# Designing a minibinder against Cyclin-B2-2

The target is Cyclin-B2-2, from unclassified viruses.

Target sequence: MSLLYCELLGDETSKAGFCNKNYPIWELLKKDKKWTPKKEKIINNNVQNNSQNIFIYRANVIKWLFKIRYLPQLMKISNASIYNTIEIIDMFLASNFVHKSQIKLLAMGALVISSKFYDDNPLEPLHIFNICNDYPISDIIEAEQELLDFLDWQISIITPYTYISNLDTTDDIREVALIIYEKFSMKKSFLDQNPANIAIVCIFFAYRLLGELSDTDYNQAFIAISMPNNSANEWFKNILVK

Starting binder: GEEERRALERFAEEAEEEAREEVGDEDADAEVENYRIYRRGPYTLFVLAVKVEYRAPGGRRLEREIRRARRARLRR

Backbone model:
């Protein structure tokens, strides 16, 4: 059950096949055991805000991020920037209290940082202010600085996008996997999933949807990564119906 | 300045070598394609984009973009 993981690591196989099995998926999951779930940390940090409300505001901000990606004024924003922004938001929420009125400001600062890393024409605070003037430009600049200090300037973050974008597969598979990832990123359960596991699940489901993976192989993949197939199917049904 | 240029050059060489290691081809053609420099307070942030052309184990030729960032504290 390491074939797809090998393809994520750049080990080449035929398009229809999975990679050789030099790096079993279990070895990647063991290497990632320092990664920790964020949902409980976010709850604990936001007890004053009623923890249910913080996740609603988080989901709304993520929806906003994906909407602005389509605006002609911002056509240079890469998908990678959006996914990196979401990870910065979640890291900050897991370590800090954020009043619900400031979550969008947090996202604006994180987007400026992410765009510096991923985009050839990085998004400037003025560009964000021109599409959303809820905060003065000075607040956006200050948020960027606070986030840089929080990250100790480590702005390169491994996300599910890192794995999906580097997989040697068809553009159709990558595109479907990224759509699934986008929809999943808005859910609370996303916060408890390892980035590599999210990428693997999105890729397997994309292969299944495009008819390139049998139900048997699909079920075995989820057993191997310790995600029961019926739970994963209910999870994906809920994402895809909406 | 000259200190900034030397720091960038060293980072670029390291990023190119790291890119060859990441793709598993020591003979890969790795070259920094562009870079950005951001100055904030006592720190300078370098962002590099490395273009890597390499051979997979089956001999298939592939191309990849690998990005790196590094903070530096430079004299003023």
């Amino acid at each position: 059950m390491s074939l797809l993981y090998c393809e994520l690591l750049g080990d080449e196989t035929s398009k229809a096949g999975f990679c050789n099995k030099n790096y079993p998926i279990w070895e990647l999951l063991k290497k990632d055991k320092k990664w920790t779930p964020k949902k409980e940390k976010i709850i604990n940090n936001n007890v004053q805000n009623n923890s249910q409300n913080i996740f609603i505001y988080r989901a709304n901000v993520i929806k906003w991020l994906f909407k602005i990606r389509y605006l002609p004024q911002l056509m240079k924003i890469s998908n990678a920037s959006i996914y990196n922004t979401i990870e910065i938001i979640d890291m900050f929420l897991a370590s800090n209290f954020v009043h619900k009125s400031q979550i969008k400001l947090l996202a604006m600062g994180a987007l400026v940082i992410s765009s510096k890393f991923y985009d050839d024409n990085p998004l400037e605070p003025l560009h964000i202010f021109n599409i959303c003037n809820d905060y003065p430009i000075s607040d956006i600049i200050e948020a960027e600085q606070e986030l840089l200090d929080f990250l100790d300037w480590q702005i390169s973050i491994i996300t599910p996008y890192t794995y999906i974008s580097n997989l040697d597969t068809t553009d159709d598979i990558r595109e479907v996997a990224l759509i699934i990832y986008e929809k999943f990123s808005m859910k609370k359960s996303f916060l408890d999933q390892n980035p590599a596991n999210i990428a693997i699940v999105c890729i397997f489901f994309a292969y299944r949807l495009l008819g390139e993976l049998s139900d048997t192989d699909y079920n075995q993949a989820f057993i191997a990564i310790s995600m029961p197939n019926n739970s994963a199917n209910e999870w994906f049904k809920n994402i895809l119906v909406k | 300045g000259e200190e900034e240029r030397r720091a960038l050059e060293r980072f670029a060489e390291e990023a190119e070598e790291e890119a060859r290691e990441e793709v598993g081809d020591e003979d890969a053609d790795a070259e920094v394609e562009n870079y950005r420099i951001y100055r904030r307070g006592p720190y300078t942030l370098f962002v590099l984009a490395v273009k890597v052309e390499y051979r997979a184990p089956g001999g298939r030729r592939l191309e990849r973009e690998i990005r790196r960032a590094r903070r530096a504290r430079l004299r003023r």

Every structure here, and every gain or loss in binding, comes from prediction rather than measurement.

## p.Arg36Leu

Arg36, on the binder's first strand, hydrogen bonds to the backbone of target Asp119 and Asp120 and rests against Asp120 and Pro122. Replacing it with leucine brings a predicted loss, so the starting design remains the current lead. The variant cannot be placed reliably on the target. Leucine has no side-chain hydrogen bond donor, and this acidic loop probably needs one.

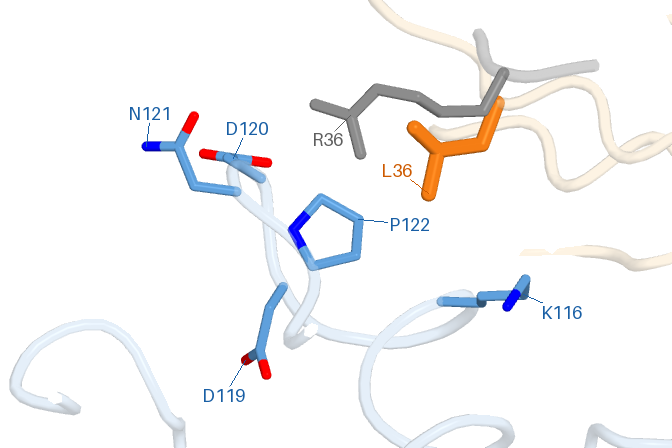
The p.Arg36Leu variant laid onto the earlier pose near target Asp119, Asp120 and Pro122, with the old side chain gray, the new one orange and target residues blue. These views use one predicted model apiece and draw its polar contacts as dashes; the description keeps to bonds found in a majority of the models.

## p.Tyr43His

On the second strand, binder Tyr43 lies against target Trp153. Histidine gives a predicted gain, and this design becomes the current lead. The smaller ring meets the same tryptophan and finds no new partner, so the contacts do not explain the improvement.

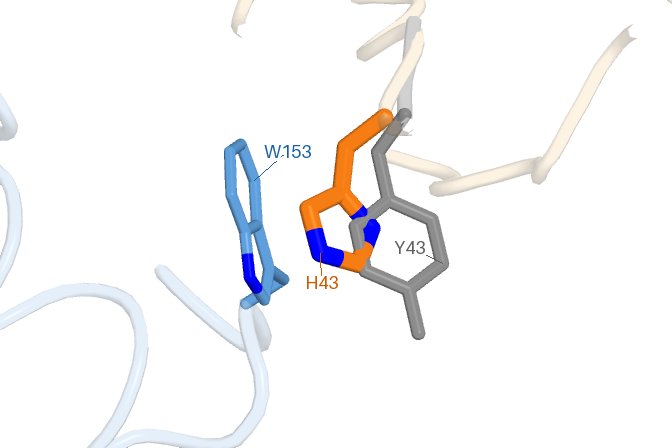
The p.Tyr43His change beside target Trp153.

## p.Arg68Ile

Binder Arg68, on the third strand, sits close to target Lys31, another positive charge. With isoleucine, the prediction is a loss. The binder moves on the target, and Ile68 only grazes target Phe117. Removing a repulsion would normally help, but any benefit seems outweighed by the altered placement.

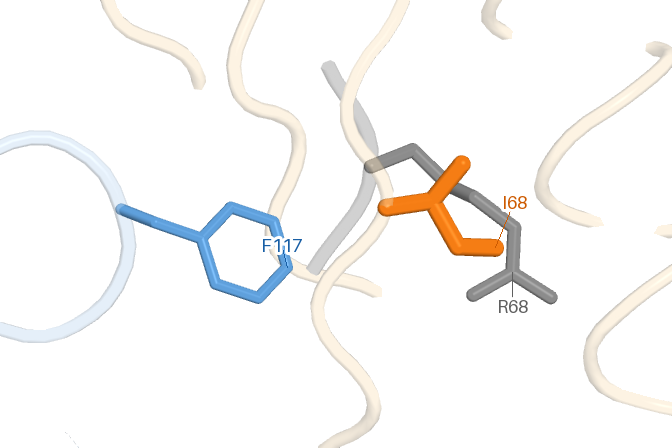
The p.Arg68Ile change with target Phe117.

## p.Leu45Val

Leu45, on the binder's second strand, is another partner of target Trp153. Shortening it to valine causes a large predicted loss, with no dependable binding arrangement. Valine is still hydrophobic and suits a strand, so the likely problem is fit: it may not reach the tryptophan as leucine does.

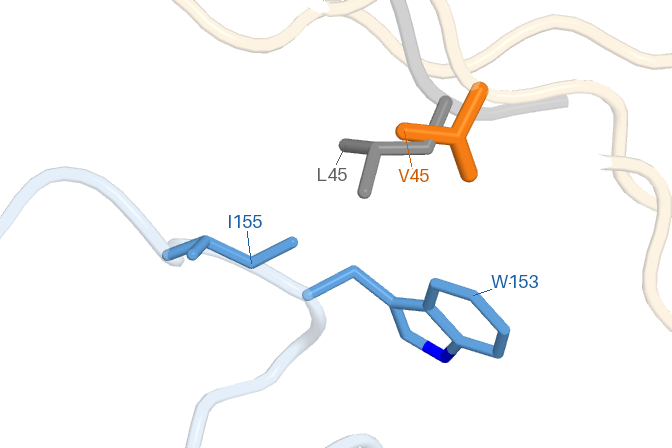
The p.Leu45Val change near target Trp153 and Ile155.

## p.Arg40Thr

Arg40, on the binder's first strand, forms a salt bridge with target Glu144, hydrogen bonds to Gln145 and the Ile141 backbone, and leans on Gln145 and Trp153. It also lies near the target's positively charged Lys116. Threonine here comes out as a predicted loss.

Thr40 touches only target Leu148, and the binder settles differently. Binder Tyr38 and Leu45 pick up target Pro122 and Ile155, respectively, while binder Arg64 loses target Asn166 and Arg68 moves away from Lys31. Threonine appears too short to replace arginine's polar contacts and its cover of Trp153.

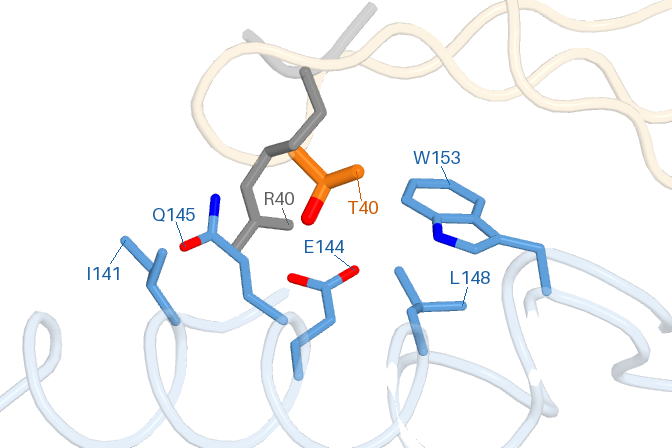
The p.Arg40Thr change among target Ile141, Glu144, Gln145, Leu148 and Trp153.

## p.Arg60Pro

Binder Arg60, on the third strand, makes a salt bridge with target Asp168. A predicted loss follows its replacement by proline. Pro60 has no lasting target contact, and as the binder repositions, its Arg40 loses the hydrogen bond to target Gln145 and its Arg64 no longer rests on Asn166. Besides removing the salt bridge, proline restricts the backbone and lacks an amide hydrogen, which may disturb the strand.

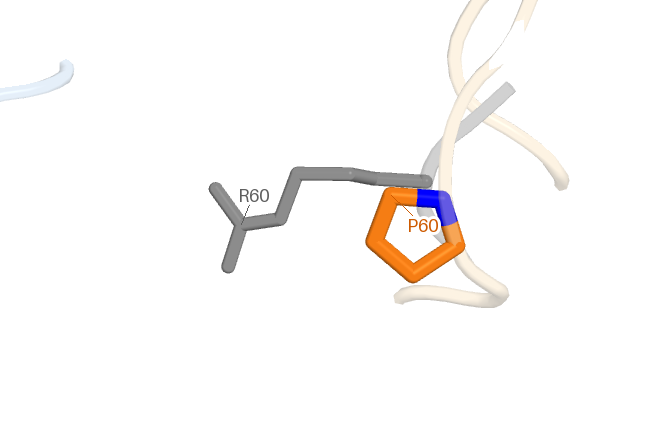
The p.Arg60Pro change, with the old binder laid onto the new pose and no target residue close enough to draw.

## p.Tyr38Val

Tyr38, on the binder's first strand, lies against target Lys116. Valine produces a large predicted loss, and the model finds no convincing placement. An aromatic ring offers a broad face to a lysine's long side chain, which a small branched residue probably cannot reproduce.

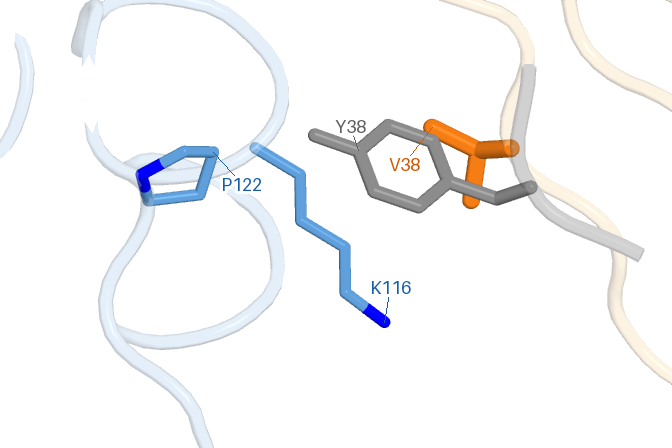
The p.Tyr38Val change near target Lys116 and Pro122.

## p.Leu45Tyr

This design puts tyrosine in place of binder Leu45, the leucine against target Trp153. The predicted loss is large, and the complex is left uncertain. With both a smaller and a larger residue faring badly, the site seems to select for leucine's size and shape.

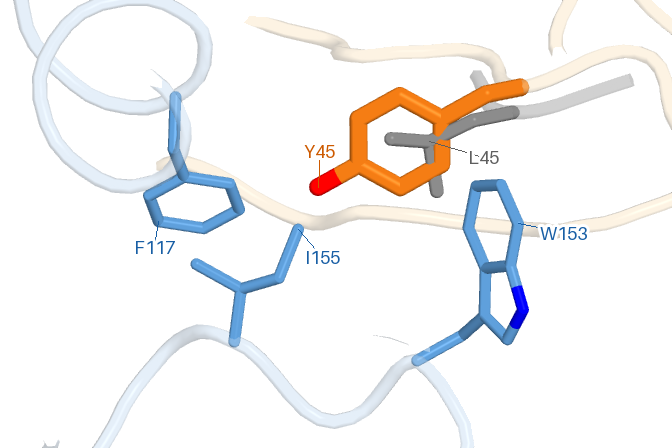
The p.Leu45Tyr change near target Phe117, Trp153 and Ile155.

## p.Tyr38Ile

Isoleucine now replaces the ring of binder Tyr38, which rests on target Lys116. The result is a large predicted loss, again without a trustworthy placement. One more carbon than valine is no remedy, suggesting that hydrophobicity alone cannot stand in for the flat ring.

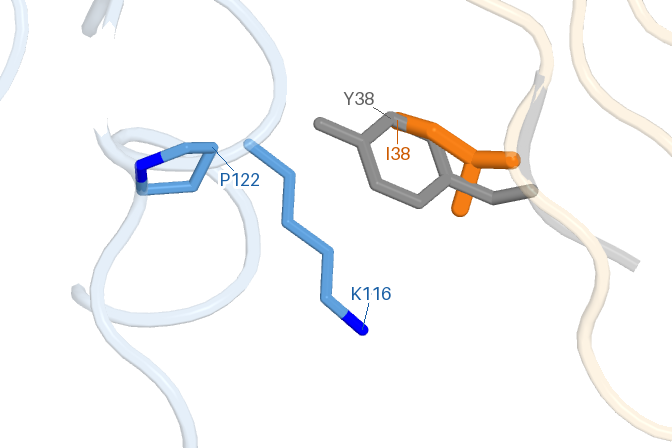
The p.Tyr38Ile change near target Lys116 and Pro122.

## p.Arg68Leu

Binder Arg68, the neighbor of target Lys31, becomes leucine. This design shows a predicted loss. Leu68 just brushes target Phe117, the binder is displaced, and its Arg64 stops resting on target Asn166. Both aliphatic replacements thus move the binder for little new contact. Arginine may help maintain the arrangement, though its contacts do not show how.

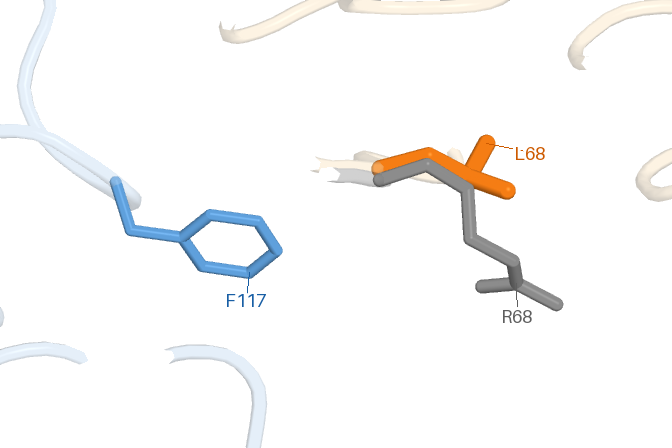
The p.Arg68Leu change with target Phe117.

## p.Val47Trp

On the second strand, binder Val47 sits against target Phe117. Tryptophan leads to a large predicted loss. No reliable complex emerges, plausibly because the strand lies too close to Phe117 to make room for an indole ring.

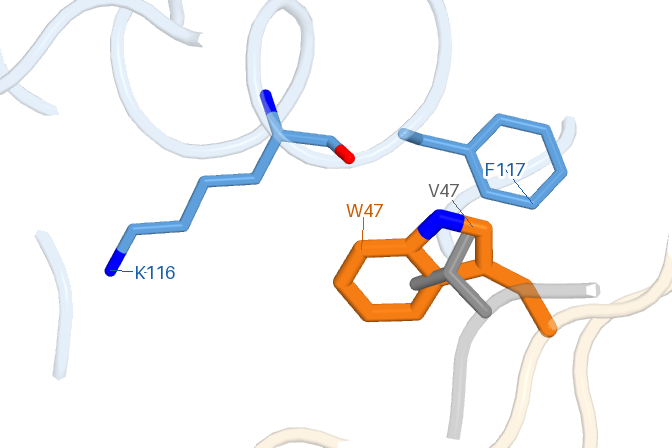
The p.Val47Trp change near target Lys116 and Phe117.

## p.Arg71Val

Arg71, on the binder's third strand, pairs its charge with target Asp152 and contacts Trp153. Valine leaves predicted binding about level, and the current lead stays. Val71 keeps the tryptophan contact but gives up the salt bridge, while binder Arg68 is no longer close to target Lys31. Either the salt bridge contributes little or the eased repulsion offsets its removal.

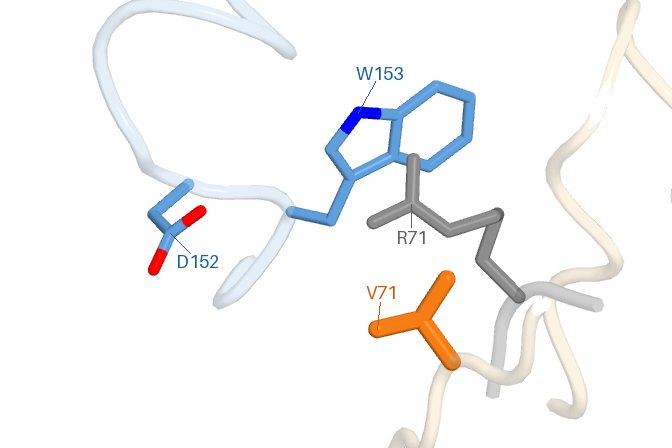
The p.Arg71Val change beside target Asp152 and Trp153.

## p.Gly58Asp

Gly58 lies in a binder loop and has no persistent contact with the target. Aspartate yields a predicted gain and joins His43 in the current lead. Asp58 has no regular target partner either, so contacts offer no explanation. An effect on the loop's shape or the binder's charge is possible.

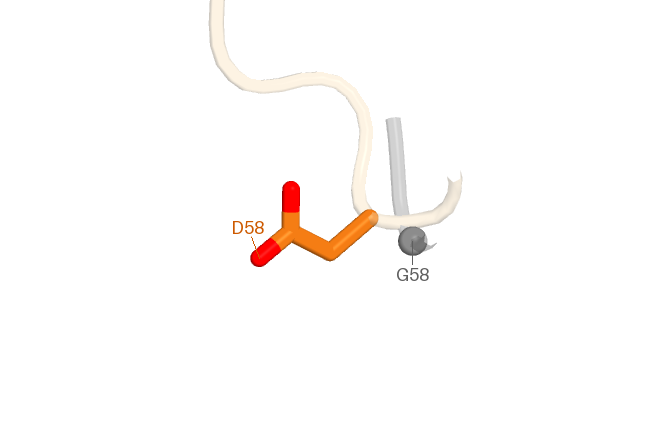
The p.Gly58Asp change, with the old binder laid onto the new pose and no target residue near enough to show.

## p.Arg40Tyr

In the current lead, binder Arg40 keeps its salt bridge to target Glu144 and its hydrogen bonds to Gln145 and the Ile141 backbone. It rests on Glu144, Gln145 and Trp153, still close to the like charge of Lys116. Tyrosine delivers a predicted gain and is carried forward with His43 and Asp58.

Tyr40 hydrogen bonds to both target Lys116 and Glu144, and lies against Glu144, Leu148 and Trp153. The binder adjusts its position, and its Arg36 loses contact with target Pro122. Tyrosine probably suits this mixed site because its hydroxyl can both donate and accept a hydrogen bond, turning Lys116 from a repelling neighbor into a partner. Unlike threonine, it also has the reach to cover Trp153.

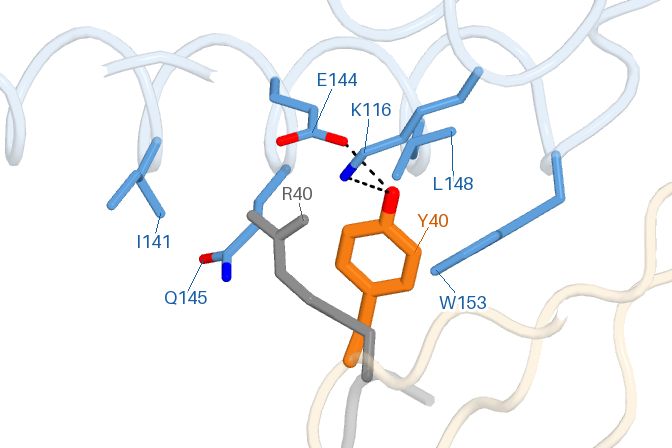
The p.Arg40Tyr change among target Lys116, Glu144, Leu148 and Trp153.

## p.Tyr38Trp

Binder Tyr38 now hydrogen bonds to the backbone of target Lys116 as well as lying against that residue. Tryptophan gives neither a clear predicted gain nor a loss, and is not kept. Trp38 lacks the hydrogen bond but touches both Lys116 and Pro122, while binder Arg36 regains Pro122 and Leu45 reaches target Ile155. Set beside valine and isoleucine, this suggests that an aromatic face is what matters most here.

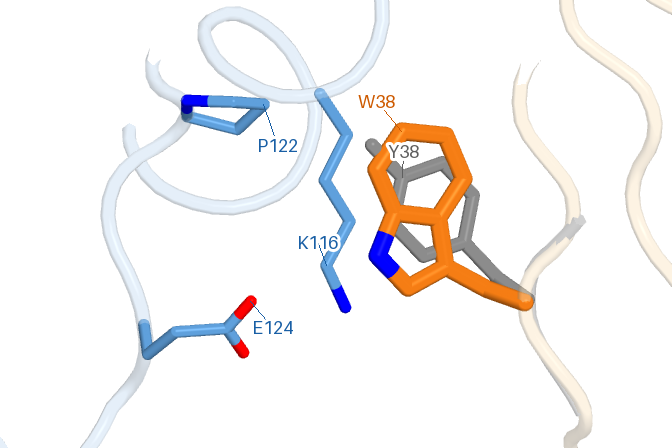
The p.Tyr38Trp change with target Lys116, Pro122 and Glu124.

## p.Leu74Phe

Leu74, in a loop near the binder's C-terminus, makes no sustained target contact. Predicted binding is essentially unchanged with phenylalanine, and the current lead stands. Phe74 also stays off the target, as expected for a position outside the interface.

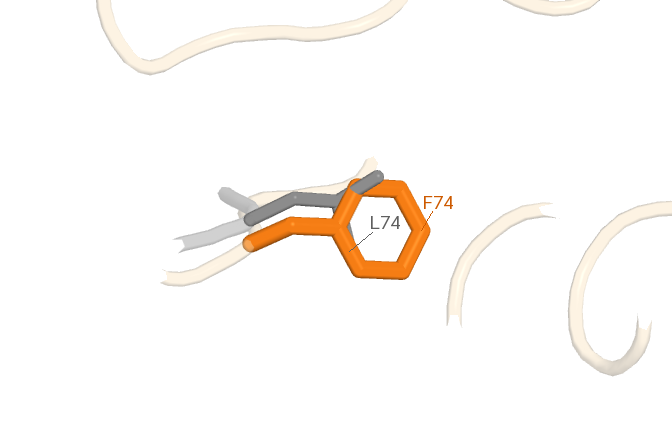
The p.Leu74Phe change, with no target residue close enough to appear.

## p.Ala69Arg

On the third strand, binder Ala69 nestles against target Phe117 and Ile155. Arginine registers a predicted loss. Yet Arg69 keeps both partners, adds target Trp153 and Gln154, and hydrogen bonds to Gln154 and the Trp153 backbone; binder Arg36 also recovers target Pro122. The extra contacts may not repay the cost of confining a long, charged side chain on a hydrophobic patch.

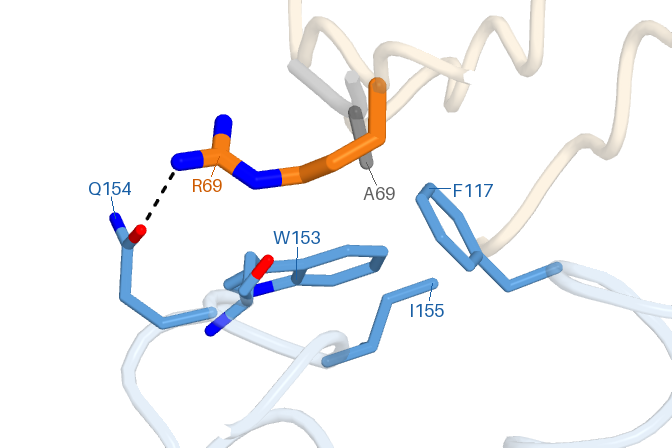
The p.Ala69Arg change among target Phe117, Trp153, Gln154 and Ile155.

## p.Arg60Glu

This design reverses the charge of binder Arg60, the salt-bridge partner of target Asp168. The prediction is roughly a draw, so arginine stays. Glu60 pairs with target Lys21 instead. Binder Arg36, Tyr40 and Leu45 gain contacts with target Pro122, Gln145 and Ile155, respectively, while binder Arg71 loses its bridge to Asp152. Either charge can evidently find a partner, so proline's loss may reflect its backbone, its lack of charge, or both.

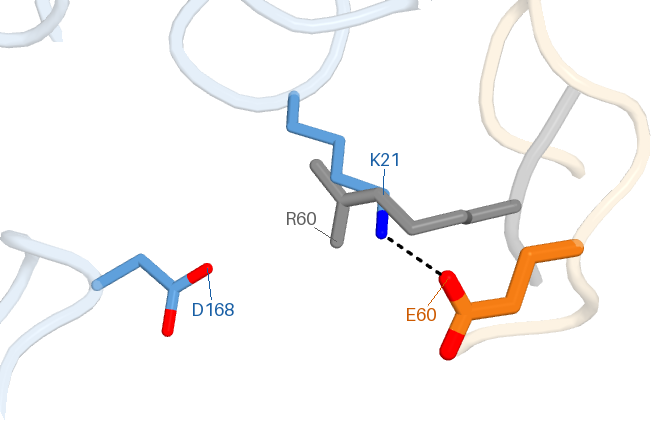
The p.Arg60Glu change with target Lys21 and Asp168.

## The resulting design

The best design is p.Arg40Tyr/p.Tyr43His/p.Gly58Asp. It shows a large predicted gain over the start, and its interface is modelled with confidence.

Final binder: GEEERRALERFAEEAEEEAREEVGDEDADAEVENYRIYRYGPHTLFVLAVKVEYRAPDGRRLEREIRRARRARLRR

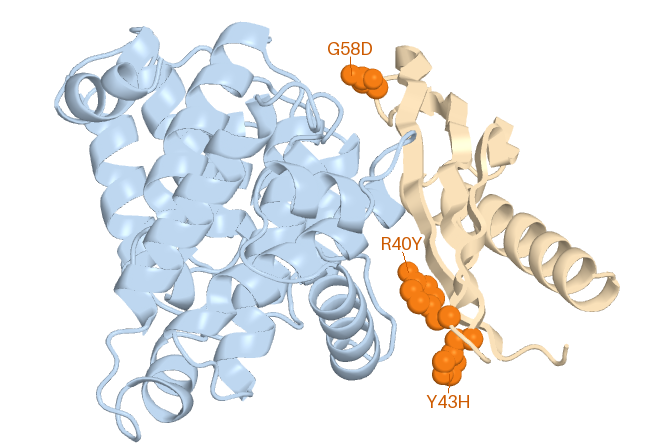
The whole final complex, with the target pale blue, the binder pale orange and the side chains that differ from the start as orange spheres.

## What this target wants from a binder

The predictions favor strands that fit closely over the target's hydrophobic Phe117, Trp153 and Ile155. On the binder, that means leucine at 45, a compact valine at 47 and alanine at 69. Enlarging any of these, or shortening Leu45, brings a predicted loss. Histidine is preferred to tyrosine at 43, beside Trp153.

Around target Lys116, the predictions favor aromatic residues: tyrosine or tryptophan at binder position 38, and tyrosine at 40, where it links Lys116 and Glu144. Short or β-branched replacements fare poorly at both.

The target's Asp119–Asp120 loop favors a hydrogen bond donor such as binder Arg36 over leucine. Binder Arg67 also forms a salt bridge with Asp120 and hydrogen bonds to the backbone of target Phe117 and Tyr118, though its importance is untested.

The salt bridges from binder positions 60 and 71 look more negotiable, with glutamate tolerated at 60 and valine at 71. The predictions disfavor proline at 60 and leucine or isoleucine at 68, and they favor aspartate at 58 even without a steady target contact.